Designing a minibinder against a bS18-alanine N-acetyltransferase

The target was the [ribosomal protein bS18]-alanine N-acetyltransferase from Acidobacteriota. Its site comprised a strand running from T29 to I35, a helix carrying R17, F20, R21 and L24, the H26 to K28 loop between them, and a second helix bearing L71, H78 and K86.

Target sequence: MNLANQRCFKRSESYSRKIFRHLLSHPKTIGYCAITSDNQLVAFIFATFDDDGTGHISTLGVLPEHRRKGLAKKLISHVEQMLVKKNITTVKLEVRVSNSEAQGLYRQLGYTIVQRLKSYYSDGEDGFLMVKSLV

Starting binder, 83 residues: QNYLILALRVEFDGELKPEQEKVVEKYLDILEELIKLLGKVSAEERIKLVKEANKKVEKIKKENPDFPLRLGEFLFGESPDDQ

Predicted starting complex, target first:
């Protein structure tokens, strides 16, 4: 291993620039970001979509101080509305089996568990695959 | 607490090519500059800032037709519901 594989110029970039870089580096991606009045990026959602009519919420993050304020629900709503405009009929996501709060939110929004994913997360925790029909 | 919602879309085929990294940096410069200003101005000025950012984006898109970025309309949110 050598340091030549590191992108040194990326190590100094801000949190918001890192989030935007992630979005801009993936094809067929939509994103929404929540920004406070003091210009802090505090929540984000990314979704990919395919020509077969499927969408995938790949990333959803909310800073701890800003959780339980409806940001996740609002961001998911924006993604779903845009996916409908793109003729996407099905949306999927994964959630930790231990994250009952997020599971509850997704069920409230019309997602259902369709599969348990063994050792899906890097620490060995299982995930649930959840799916929602947009039609 | 009020939140500003920034909408972004990236639609290109295939993988990001190495030569397109400079284009990504240009978009990132525009987005970072925009975020630094959005929370400090009136609602009327936010619309103007977004229009100015979109003009810069459109110039880059004309110069780089294979890597389109659509900087969507800003959606301004109110305090959201509790979970």
């Amino acid at each position: 291993m050598n340091l030549a594989n590191q992108r040194c110029f990326k190590r100094s970039e801000s949190y918001s620039r890192k989030i935007f870089r992630h979005l801009l580096s993936h094809p067929k991606t939509i994103g929404y970001c929540a920004i406070t009045s003091d210009n802090q990026l505090v929540a984000f959602i990314f979704a990919t979509f395919d020509d077969d009519g499927t969408g995938h919420i790949s990333t959803l993050g909310v800073l701890p101080e800003h959780r339980r304020k409806g940001l996740a629900k609002k961001l998911i709503s924006h993604v779903e509305q845009m996916l409908v405009k793109k003729n996407i009929t099905t949306v999927k996501l994964e959630v930790r089996v231990s994250n009952s709060e997020a599971q509850g939110l997704y069920r409230q929004l019309g997602y259902t568990i369709v599969q348990r994913l063994k050792s899906y997360y890097s620490d060995g925790e299982d995930g649930f695959l959840m799916v929602k029909s947009l039609v | 607490q009020n939140y500003l919602i920034l909408a972004l879309r990236v639609e290109f085929d295939g993988e990001l090519k190495p030569e397109q990294e400079k284009v990504v940096e240009k978009y990132l410069d525009i987005l970072e500059e925009l975020i630094k200003l959005l929370g400090k101005v009136s609602a009327e000025e936010r619309i103007k800032l977004v229009k100015e950012a979109n003009k810069k984006v459109e110039k880059i898109k004309k110069e780089n037709p294979d890597f389109p970025l659509r900087l969507g309309e800003f959606l301004f949110g109110e305090s959201p519901d509790d979970q």

All structures and outcomes, whether binding rose, fell or held, were computational predictions rather than measurements. The binder paired its first strand with the target's strand and laid its first helix against target F20 and L24. Each design was compared with the parent, the best binder up to that point. Mutations always refer to the binder.

Design 1. L4K changed a strand residue whose backbone paired with target I35, and F12Y a loop residue resting on target H26 and P27. The pair was strongly disfavored by the calculation. K4 kept the pairing, while Y12 hydrogen-bonded to the backbone of target L24 and packed on L24 and P27. Binder V10 lost its backbone bond to target K28, suggesting a displaced loop.

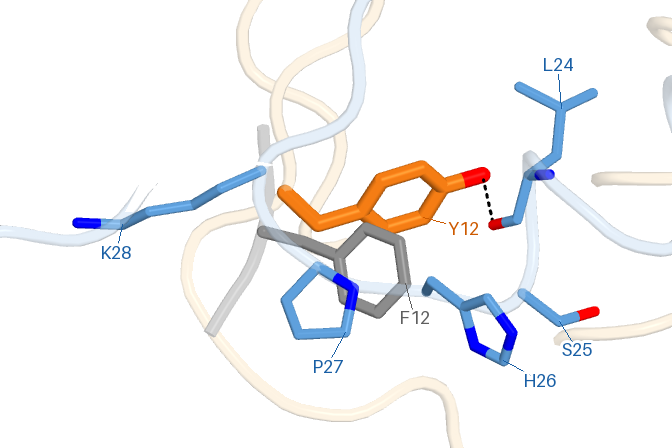
F12Y near target L24 to K28, with the old side chain gray, the new one orange and target residues blue. Here and below, any dashes link polar atoms that lie close in one sampled model; the text counts only contacts that most of the models share.

Design 2. E11T replaced a loop glutamate that touched target F49 and formed a salt bridge with K86. E32S replaced a helix glutamate bonded to target S14 and R17. Predicted binding was far worse, and no reliable pose emerged. Removing acids that faced basic target residues probably cost electrostatic attraction.

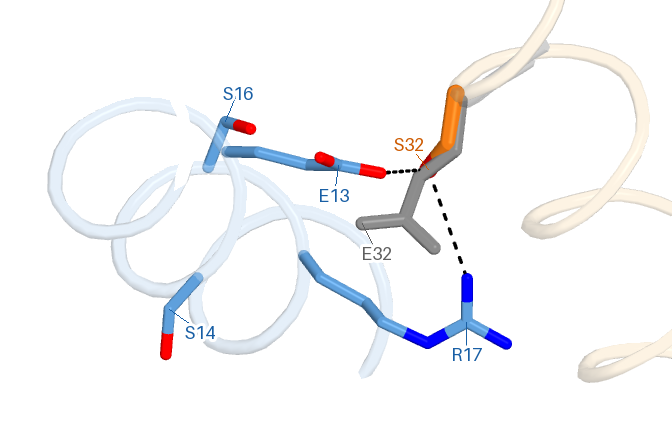
E32S beside target E13, S14, S16 and R17.

Design 3. N2L altered a residue grazing target I35 to S37, and R9Y a strand arginine lying on target I30, near the like charge of K86. The calculation disfavored this design. Y9 packed on target I30 and M82, but binder L75 left target H78. Relieving the apparent charge repulsion was not enough in this combination.

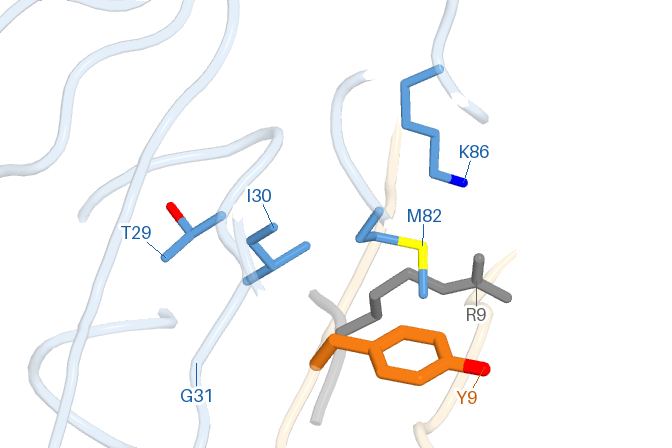
R9Y with target T29, I30, G31, M82 and K86.

Design 4. F12D changed the loop residue on target H26 and P27. In the first helix, K36D changed a residue with a backbone bond to target N39, and L38Y one that brushed target I35 and N39. The result was predicted to bind far worse. D12 lay against target K28, while D36 and Y38 made no lasting contact. Binder E32 lost its bond to target S14, so both loop and helix may have settled differently.

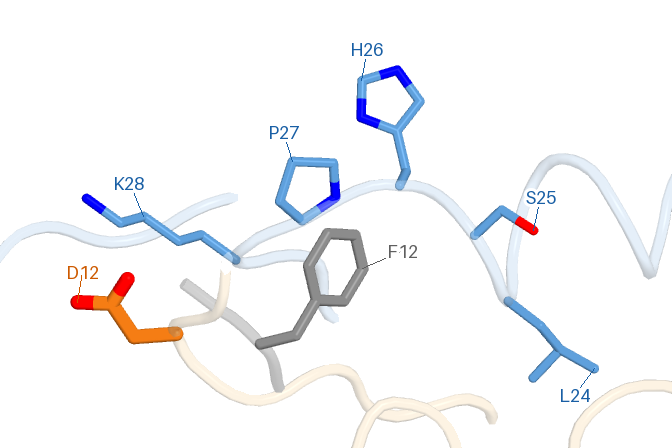
F12D next to target L24 to K28.

Design 5. A7I enlarged a strand residue on target Y32, E32K reversed the charge facing target R17, and K36R changed the residue bonded to target N39. The calculation strongly disfavored the set and could not place it confidently. Lysine would be expected to repel target R17, though the bulkier isoleucine could also have interfered.

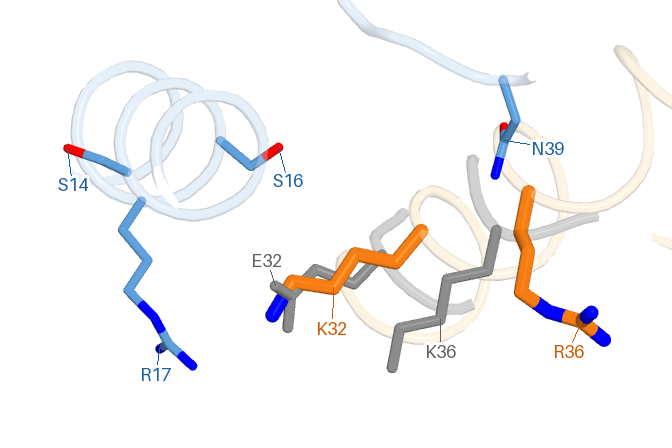
E32K and K36R near target S14, S16, R17 and N39.

Design 6. Y3H replaced a strand tyrosine that packed on target T36, V42 and L71 and hydrogen-bonded to H66. L28W replaced a helix leucine nestled among target R17, F20, R21 and L24. Binding was predicted to be much worse, with no dependable pose. Histidine may have filled its niche poorly, or tryptophan may have overfilled its own.

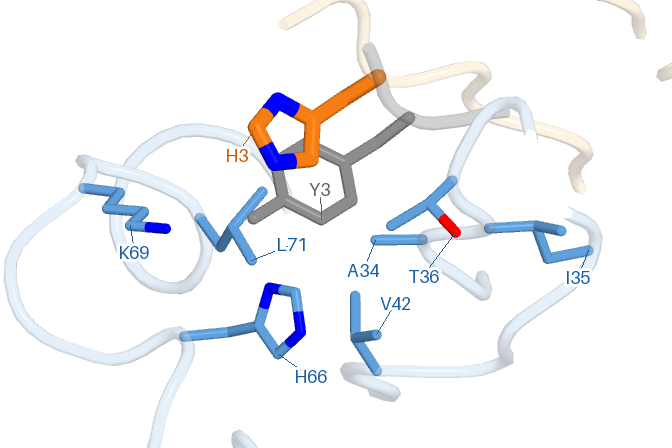
Y3H among target A34, I35, T36, V42, H66, K69 and L71.

Design 7. E11D shortened the acid reaching target F49 and K86, and L37F changed a helix residue with no stable target contact. This design fared far worse in the calculation. D11 held neither partner, and F37 only skimmed target N39. Aspartate kept the charge but perhaps lacked the reach.

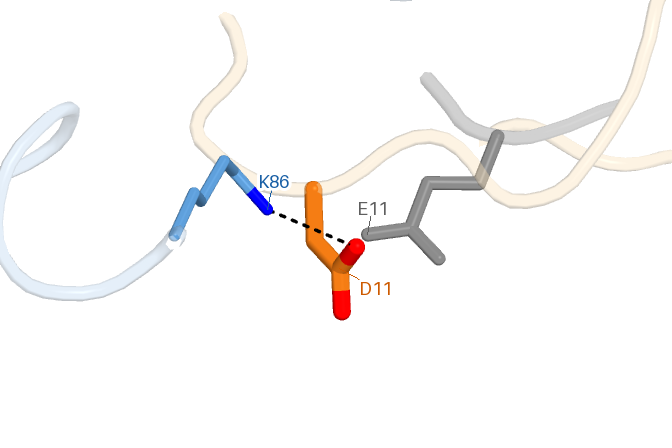
E11D and target K86, with the old binder overlaid on the new pose.

Design 8. L8D changed a strand leucine that packed on target F20 and L23 and paired with G31. F12V changed the loop residue on target H26 and P27, and P80Q a tail residue grazing target K74. The trio was heavily disfavored, and its modelled position was uncertain. Burying aspartate against a hydrophobic patch was the likeliest cost.

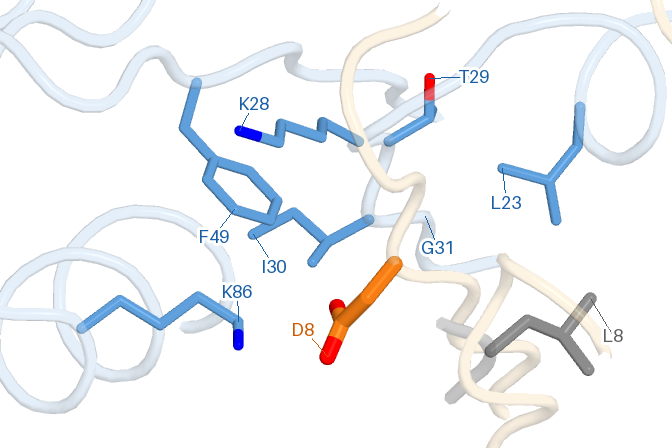
L8D, overlaid on the earlier pose, with target L23, K28 to G31, F49 and K86.

Design 9. F12R replaced the ring on target H26 and P27, and Q83V changed the last residue, which had no steady target contact. The design was predicted to bind far better and became the parent. R12 hydrogen-bonded to the backbone of target L24 and S25, and both packed on and paired with P27. Arginine can donate bonds to exposed carbonyls at a helix end, which plausibly suited this spot. Binder Y27 and F74 also gained contacts with target L24 and Y32, respectively. V83 remained free, but its share of the gain was not isolated.

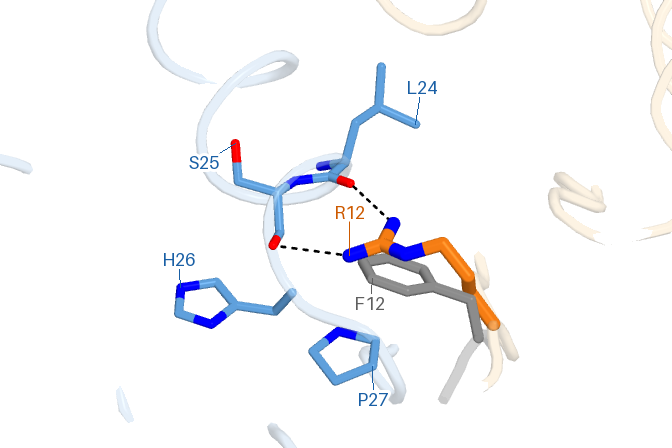
F12R beside target L24, S25, H26 and P27.

Design 10. K36E reversed the charge of a lysine now lying on target E13, and V83Q restored the free terminal glutamine. The calculation came down strongly against them. E36 made a backbone bond to target N39, while binder F74 left target Y32. Repulsion between the new glutamate and target E13 may have contributed.

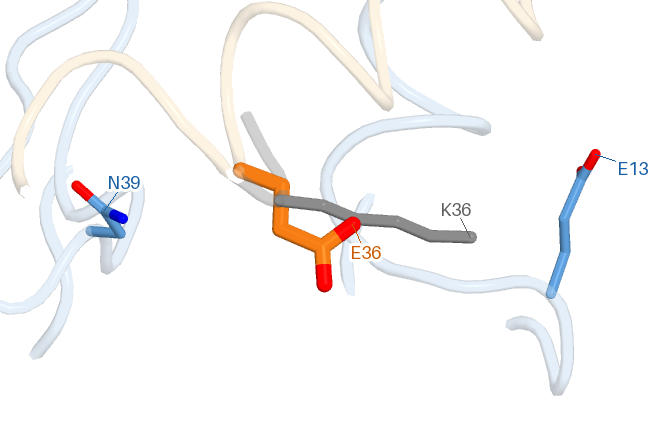
K36E with target E13 and N39.

Design 11. R12Q replaced the arginine bonded to target L24, S25 and P27. D29Q removed a helix acid paired with target R17, and F74I a second-strand ring on target Y32 and H78. Predicted binding fell sharply. Q12 made only a backbone bond to target K28, and Q29 and I74 had no persistent partners. Any of these losses could have mattered, and new salt bridges to target K28 and R21 did not compensate.

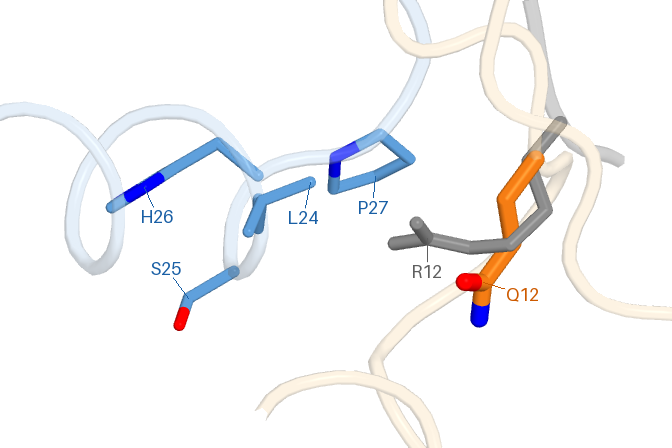
R12Q near target L24, S25, H26 and P27.

Design 12. Y3F removed the hydroxyl from the tyrosine bonded to target H66, A7L enlarged the residue on target Y32, and D29Y replaced an acid paired with target R17. The combination was strongly disfavored. The binder shifted, with F3 moving to target S37, L7 onto Y32, A34 and H78, and Y29 out of contact. Binder L6 took over from L4 in pairing with target I35, so the strand had slipped by two residues, perhaps to accommodate the leucine.

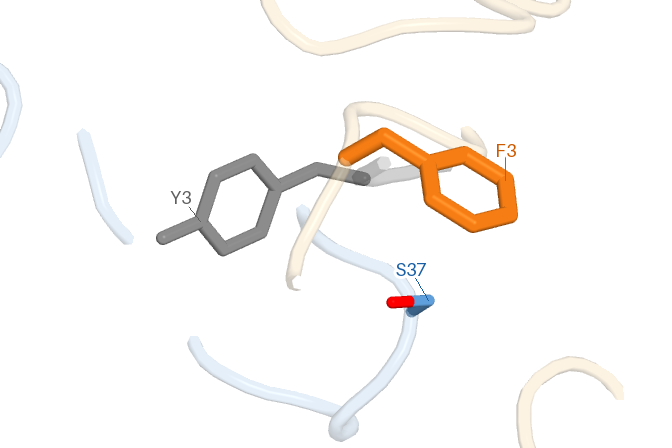
Y3F and target S37, with the old binder overlaid on the new pose.

Design 13. E25Y replaced a helix glutamate bridging target R17 and R21. L16I changed a loop residue brushing target S25, and D82Y one brushing target M82 and K85. This binder was predicted to be far weaker. Y25 found no stable partner, while I16 and Y82 only grazed target L24 and K74, respectively. The lost salt bridges offered the simplest explanation.

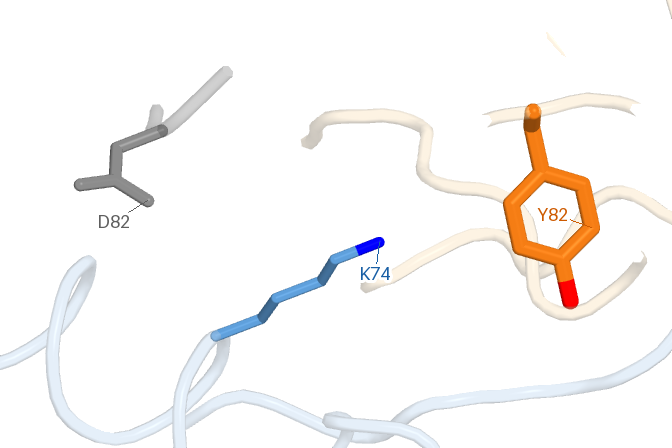
D82Y and target K74, with the old binder overlaid on the new pose.

Design 14. A7G removed the methyl group on target Y32. K61I, in the second helix, and G72M, in the second strand, changed residues with no steady target contact. The calculation favored this design, and it became the parent. G7 lightly touched target G31 and Y32, M72 grazed target M82, and I61 stayed away. Target K28 gained backbone bonds to binder V10 and R12 and a salt bridge to binder D13, while binder R12 left target P27. Glycine may have let the strand settle differently, but no mutation could be credited alone.

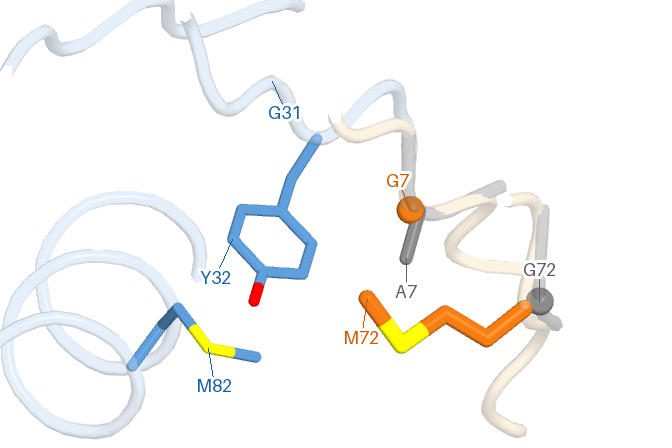
A7G and G72M with target G31, Y32 and M82.

Design 15. L28V shortened the leucine among target R17, F20, R21 and L24, L31F enlarged its helix neighbor on target F20, and V83Q changed the free terminus. The design was predicted to bind worse. V28 no longer reached target L24, whereas F31 touched both F20 and L24. The salt bridge from binder E32 to target R17 disappeared, hinting that the repacked helix sat less well.

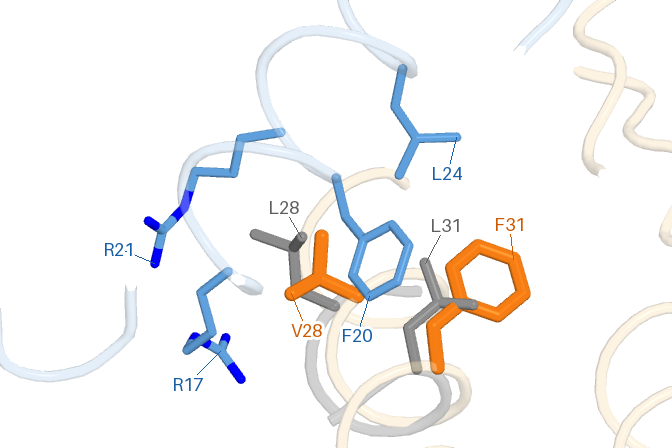
L28V and L31F against target R17, F20, R21 and L24.

Design 16. G7D added an acid beside target G31 and Y32. In the first helix, E25P replaced the partner of target R17 and R21, and Y27A trimmed a ring on target L24. The calculation rated this far worse and found no convincing pose. Proline could have distorted the helix, on top of the lost salt bridges and packing.

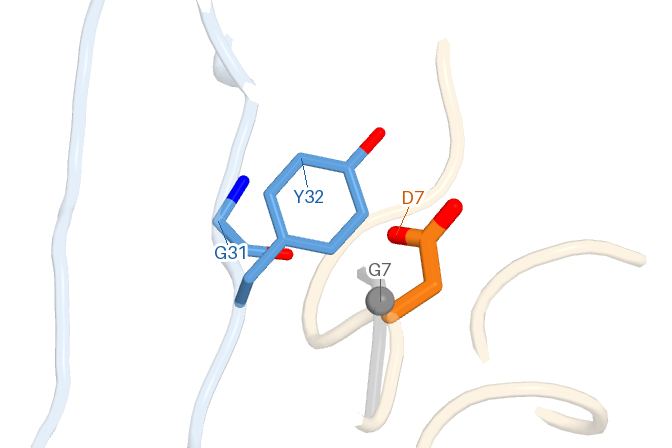
G7D beside target G31 and Y32.

Design 17. L4K changed the residue paired with target I35, and L8V shortened the leucine on target F20 and L23. Modelled binding was much worse. Both kept their backbone pairing, but V8 no longer reached target F20, and the binder's bonds to target K28 were lost. A gap in the hydrophobic packing was plausible, although L4K had also been part of the disfavored design 1.

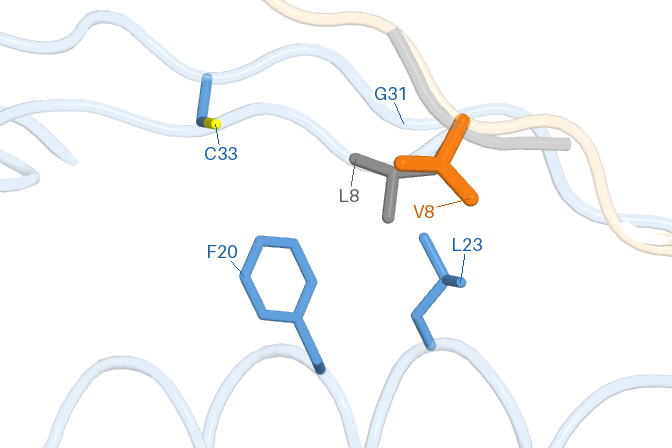
L8V with target F20, L23, G31 and C33.

Design 18. L31F enlarged the leucine on target F20, and V83Q changed the free terminus. The calculation disfavored the pair. F31 again added contact with target L24, but binder V10 lost its contacts with target L24 and K28, possibly crowded out by the ring. The decline seen in design 15 therefore did not require L28V.

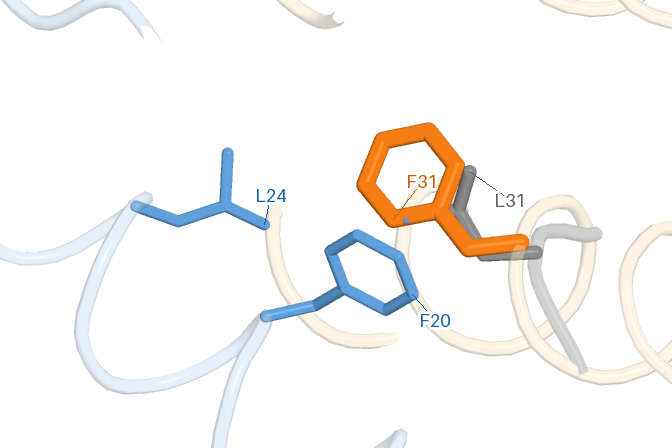
L31F against target F20 and L24.

The best binder was design 14, carrying A7G, F12R, K61I, G72M and Q83V. It was predicted to bind far better than the start, with a confidently modelled interface.

Final sequence: QNYLILGLRVERDGELKPEQEKVVEKYLDILEELIKLLGKVSAEERIKLVKEANKKVEKIIKENPDFPLRLMEFLFGESPDDV

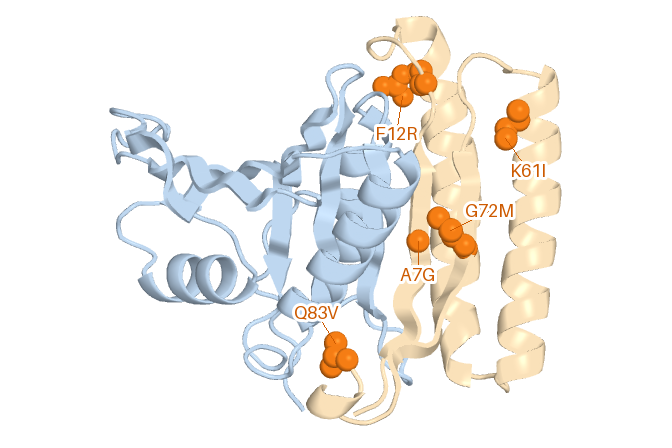
The final complex, with the target pale blue, the binder pale orange and side chains that differ from the start as orange spheres.

The predictions favored a binder strand paired with the target through positions 4, 6, 8 and 10, with tyrosine at 3 against target H66 and L71 and a very small residue at 7. They favored leucines at binder positions 8, 28 and 31 around target F20, and an aromatic ring at 74 on target Y32 and H78. The preferred polar contacts were arginine at 12 for the backbone of target L24 and S25, and acids at 25, 29 and 32 for target R17, with E25 also reaching R21.

Designs were disfavored when they removed those acids, resized those leucines, put bulk or charge at 7, replaced E11, or introduced lysine at 4 or an acid at 36. Because every mutation came with others, these predicted preferences remained inferences about the individual positions.